The target is a gamma carbonic anhydrase family protein from Herbaspirillum.

Target sequence: MTITSKAYSKPRQPGSDEQATVAKNATICGDVQLDPSCRVLARAVLRGEGARVVIGAGTTVQSDTVLHADPGFPLHVERNVTIGHGAILVGCTIREGTQVGMQTVIETGVVVGRNCVITPGAYLKKGRVFPDNSLIVGAPAQVMRTLKPAPAVHHPQTAAAHPPRGLEAALC

Starting minibinder: SRRREFERFLRQFIRELRDFFRYLREHFPDFDDAELRRLLRRIRPHFLRAFRRSFPRFFARLRRARAR

All structures and binding outcomes here are computer predictions, not measurements.

## Variant 1

Engineered into the starting design, E26→I, H46→Y and F47→W loosened predicted binding. In helix 2, Y46 kept histidine's contacts with target G121, G138 and A139, while W47 added target L171 to M102 and P120. I26, in helix 1, lost a faint contact. These changes do not explain the decline.

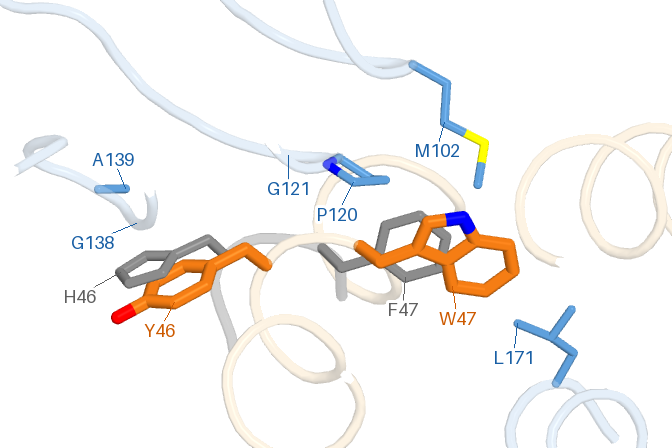
H46→Y and F47→W near target M102, P120 and G138, with old side chains gray, new ones orange and target residues blue. These views use one predicted model apiece and draw its polar contacts as dashes; only those that persist from model to model count as bonds in the text.

## Variant 2

With F20→L and E35→W, the binder was predicted to bind far less avidly. F20, in helix 1, had rested against target V117, T119 and P120, which the smaller leucine only grazed. In helix 2, W35 traded a salt bridge to target R145 for packing, and the binder shifted. Either loss could have mattered.

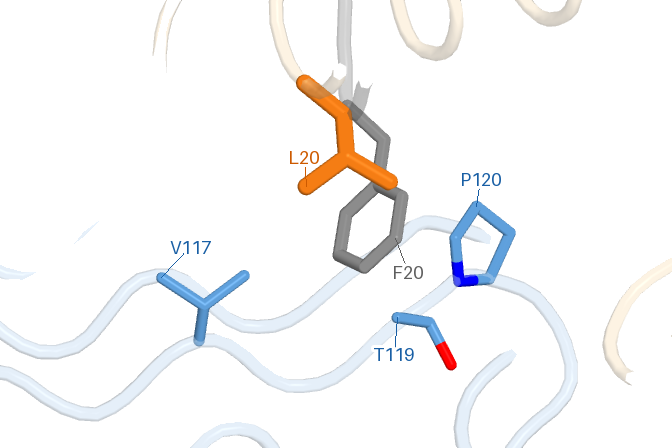
F20→L near target V117, T119 and P120, with the old binder laid onto the new pose.

## Variant 3

L39→Y and F58→Y, both in helix 2, made predicted binding much weaker, leaving no reliable placement. L39 had nestled against target V137 and M144, a nonpolar patch that may not accommodate tyrosine. F58 had only brushed the target.

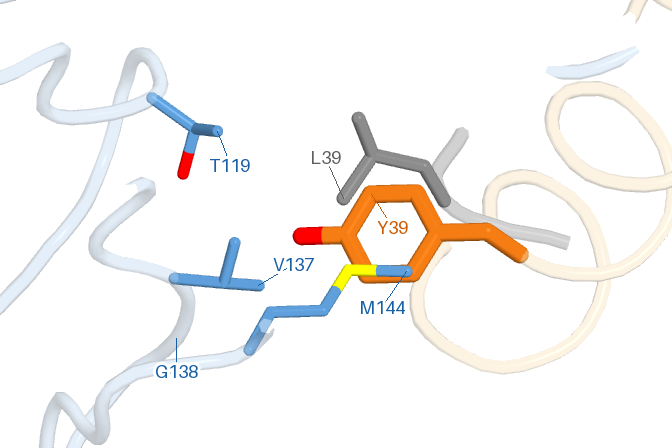
L39→Y near target V137 and M144.

## Variant 4

The variant with Q12→L and F20→Y had far weaker predicted binding than the current lead. Y20 kept target T119 and P120 but lost V117, perhaps because its hydroxyl fitted poorly. L12 lost a slight touch with target H85, and in the shifted pose binder E16 no longer hydrogen-bonded to that histidine.

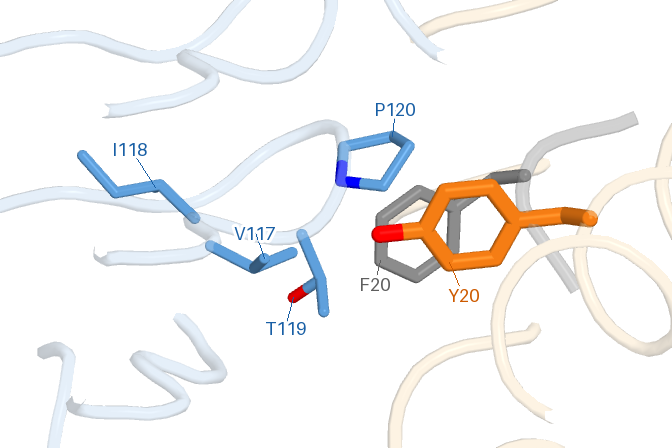
F20→Y near target V117, T119 and P120.

## Variant 5

Per the model, L39→P and R57→V probably lowered affinity sharply, and no dependable pose emerged. R57 had no lasting target contact, so suspicion falls on proline, which removes leucine's packing surface and could distort helix 2.

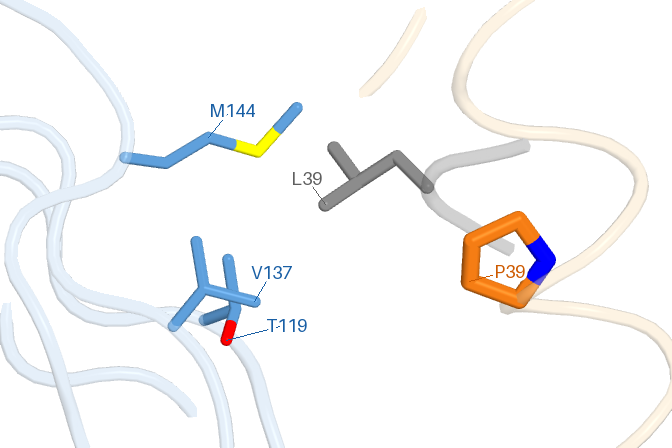
L39→P near target V137 and M144, with the variant laid onto the earlier pose.

## Variant 6

Introduced into the current lead, F28→Y and F47→Y roughly preserved predicted binding. Y28, in the loop between the helices, still lay against target V117 and L147. Y47 kept target P120 but lost M102. Both rings apparently tolerated a hydroxyl, but the starting design remained the lead.

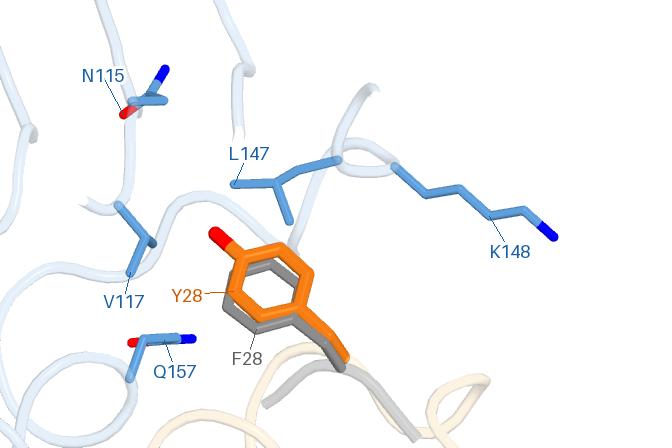
F28→Y near target V117 and L147.

## Variant 7

With E16→M, L24→W, F31→L and R42→K, modelled binding fell steeply, and the binder could not be placed reliably. Methionine could not reproduce E16's hydrogen bond to target H85, and leucine removed a loop ring lying against target L135 and R145. L24 had grazed target V117, and R42 had touched V137. No single cause could be isolated.

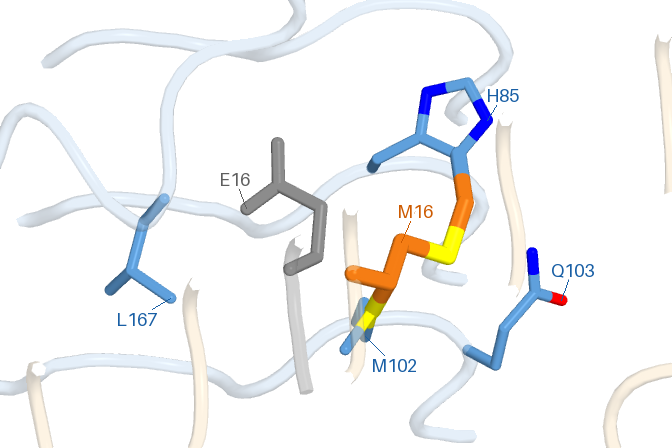
E16→M near target H85 and M102.

## Variant 8

F13→Y, Y23→F, F28→E and F47→Y made predicted binding much weaker, with no trustworthy pose. In helix 1, F13 had contacted target M102 and Q103, and Y23 target Q99. Since tyrosine had been tolerated at 28 and 47, one plausible culprit was the charge E28 brought to nonpolar target V117 and L147.

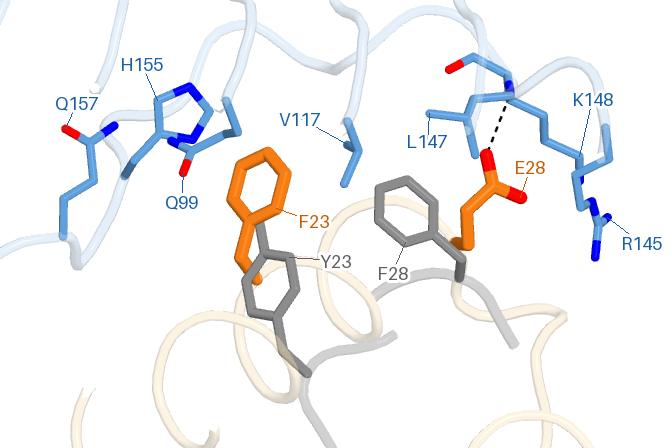
F28→E and Y23→F near target Q99, V117 and L147.

## Variant 9

For the variant with Y23→W and H46→Q, predicted binding was stronger than the current lead's. The larger W23 kept target Q99 and also reached V117. Where histidine had only packed, Q46 hydrogen-bonded to target T119 and the backbone of P120 and G138. A flexible amide suits such exposed loop backbone, though either edit could have driven the gain. Both were carried forward.

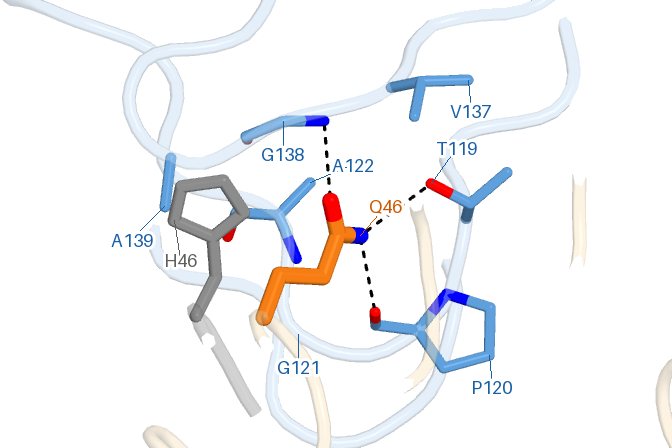
H46→Q near target T119, P120 and G138.

## Variant 10

According to the model, F13→R, D19→R and H27→N, all in helix 1, probably boosted affinity. F13 and D19 had no stable contacts in the current lead, whereas the long arginines reached target H85 and G166, respectively, in a shifted pose. N27 kept a backbone hydrogen bond to target A150, which requires no particular side chain. All three edits were retained.

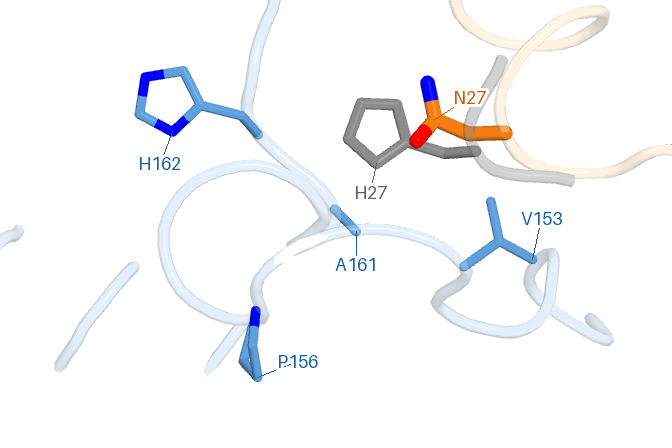
H27→N near target V153, P156, A161 and H162.

## Variant 11

Built into the current lead, E35→D and L62→W greatly loosened predicted binding, leaving the pose uncertain. Aspartate keeps the charge but is one carbon shorter, perhaps too short to bridge to target R145. Tryptophan also added bulk where L62, in helix 2, had met target R43.

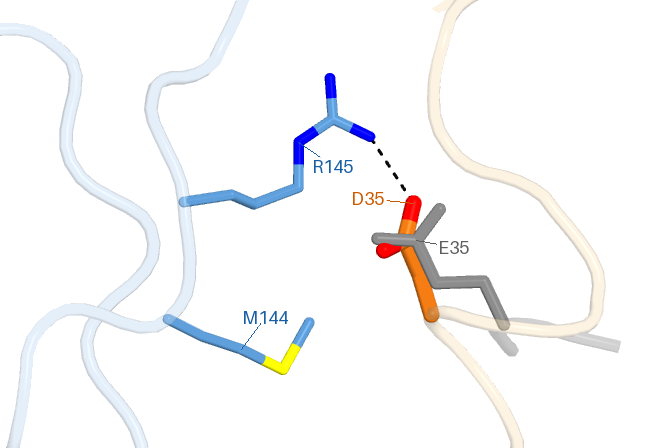
E35→D near target M144 and R145.

## Variant 12

With Q12→E, I43→V, S54→Q and R68→E, the binder was expected to bind more avidly. The pose shifted, and in helix 2 the smaller V43 touched target P120 as well as T119. Q54 kept serine's hydrogen bond to target Q103, added another to its backbone and reached I88, plausibly through its greater length. Positions 12 and 68 made no consistent contact before or after. This variant became the lead.

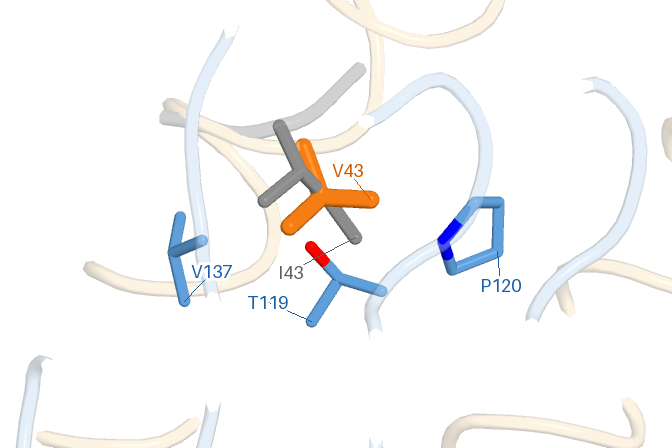
I43→V near target T119 and P120, with the old binder laid onto the new pose.

## Variant 13

P29→G, D30→G, D32→S and Q46→E made predicted binding weaker. E46 lost all of glutamine's hydrogen bonds, probably because a carboxylate cannot donate to backbone carbonyls. In the loop, G29 exchanged packing against target A150 for a backbone bond to K148, and G30 exchanged a salt bridge to target R145 for a backbone bond. Position 32 remained uninvolved.

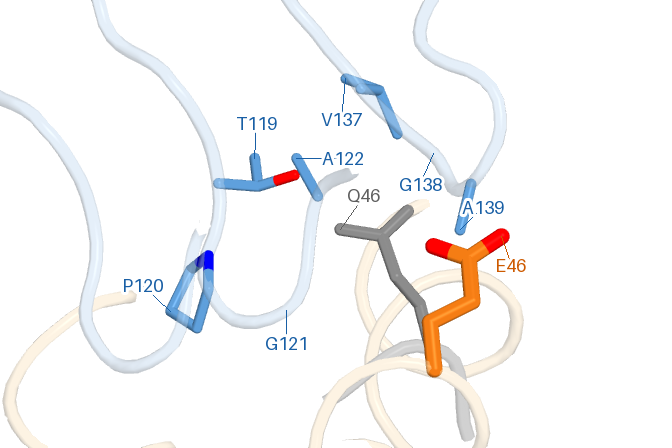
Q46→E near target T119, P120 and G138.

## Variant 14

The variant carrying L40→V and F47→I had weaker predicted binding than the current lead. L40, in helix 2, had covered target L167, A170 and L171, but the shorter valine reached only L167. I47 kept the ring's partners, target M102, Q103 and P120. Reduced nonpolar coverage, or the accompanying shift in pose, may explain the loss.

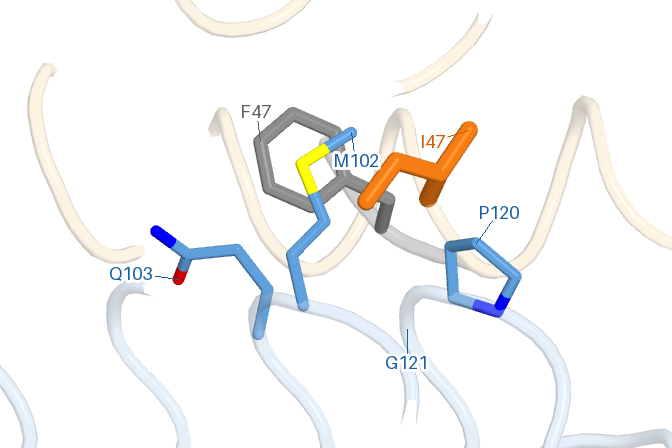
F47→I near target M102, Q103 and P120.

## Variant 15

Per the model, R25→I, P29→S, E35→D and Q46→E probably cut affinity severely, and no reliable pose was found. R25, in helix 1, had leaned on target P164, and P29 on target A150. The other two edits again shortened the partner of target R145 and removed the donor at 46, so several losses may have compounded.

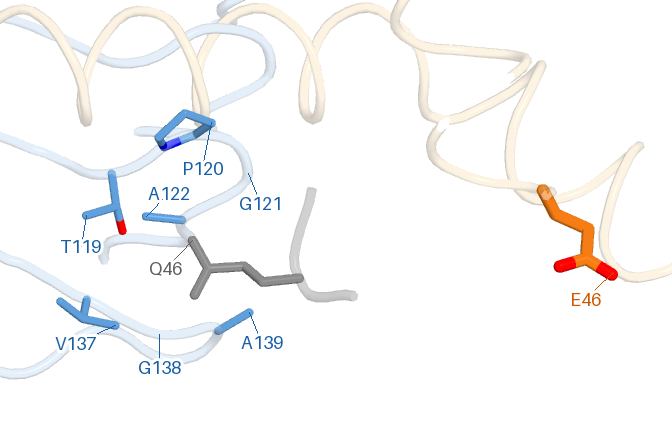
Q46→E near target T119, P120 and G138, with the variant laid onto the earlier pose.

## Variant 16

Engineered into the current lead, R13→V and L39→V greatly loosened predicted binding. R13 had by then gained a salt bridge to target D64 while lying against H85 and M102, but valine merely skimmed M102. V39 kept target M144 and lost L135 and V137 as the binder shifted. Both valines seemed too short.

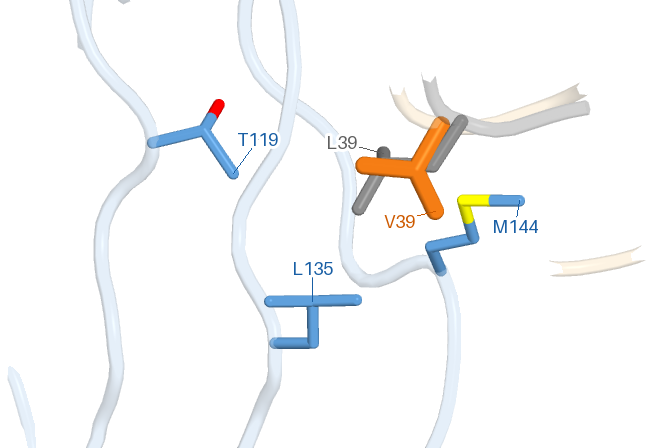
L39→V near target L135 and M144, with the old binder laid onto the new pose.

## Variant 17

With F20→W, E35→K and L39→A, the binder was predicted to bind far less avidly and could not be positioned with confidence. Tryptophan may have crowded target V117, T119 and P120. Lysine put a positive charge beside target R145, and alanine removed most of the side chain that had covered target L135, V137 and M144.

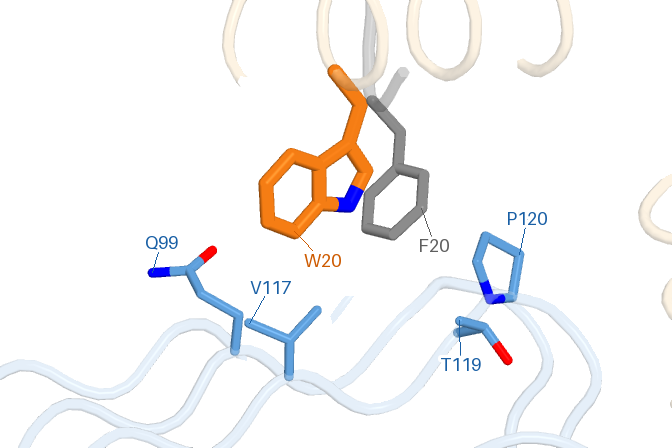
F20→W near target V117, T119 and P120, with the variant laid onto the earlier pose.

## What the target favors

The best design was variant 12, with a confidently modelled interface and far stronger predicted binding than the start. It combined Q12→E, F13→R, D19→R, Y23→W, H27→N, I43→V, H46→Q, S54→Q and R68→E.

Final sequence: SRRREFERFLRERIRELRRFFRWLRENFPDFDDAELRRLLRRVRPQFLRAFRRQFPRFFARLRRARAE

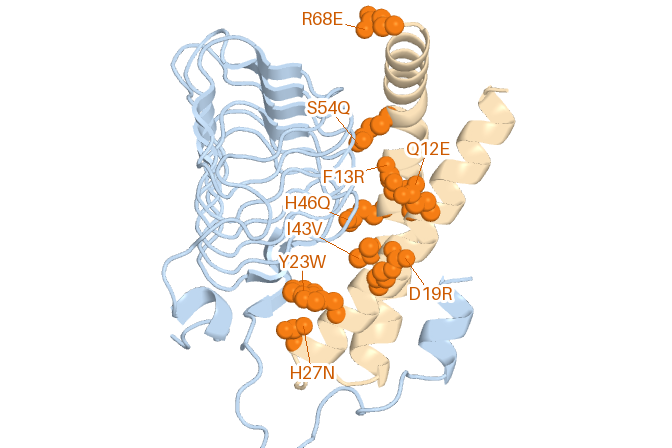
The final complex, with the target pale blue, the binder pale orange and side chains that differ from the start as orange spheres.

Every variant combined edits, so preferences at single positions remain inferences. The predictions favor closely fitted nonpolar side chains on the binder: F20 against target V117, T119 and P120, L39 against target L135, V137 and M144, and L40 against target L167, A170 and L171. They also favor rings at 23, 28, 31 and 47, with tyrosine tolerated at 28 and 47, and a compact valine at 43.

Among polar contacts, they favor glutamines at 46 and 54 for hydrogen bonds to the target's backbone, R13 opposite target D64, and D30 and E35 opposite target R145.

They argue against replacing F20, L39 or E35, since every variant that did so fared far worse. They also disfavor acids at 28 and 46, and shorter side chains at 13 and 40.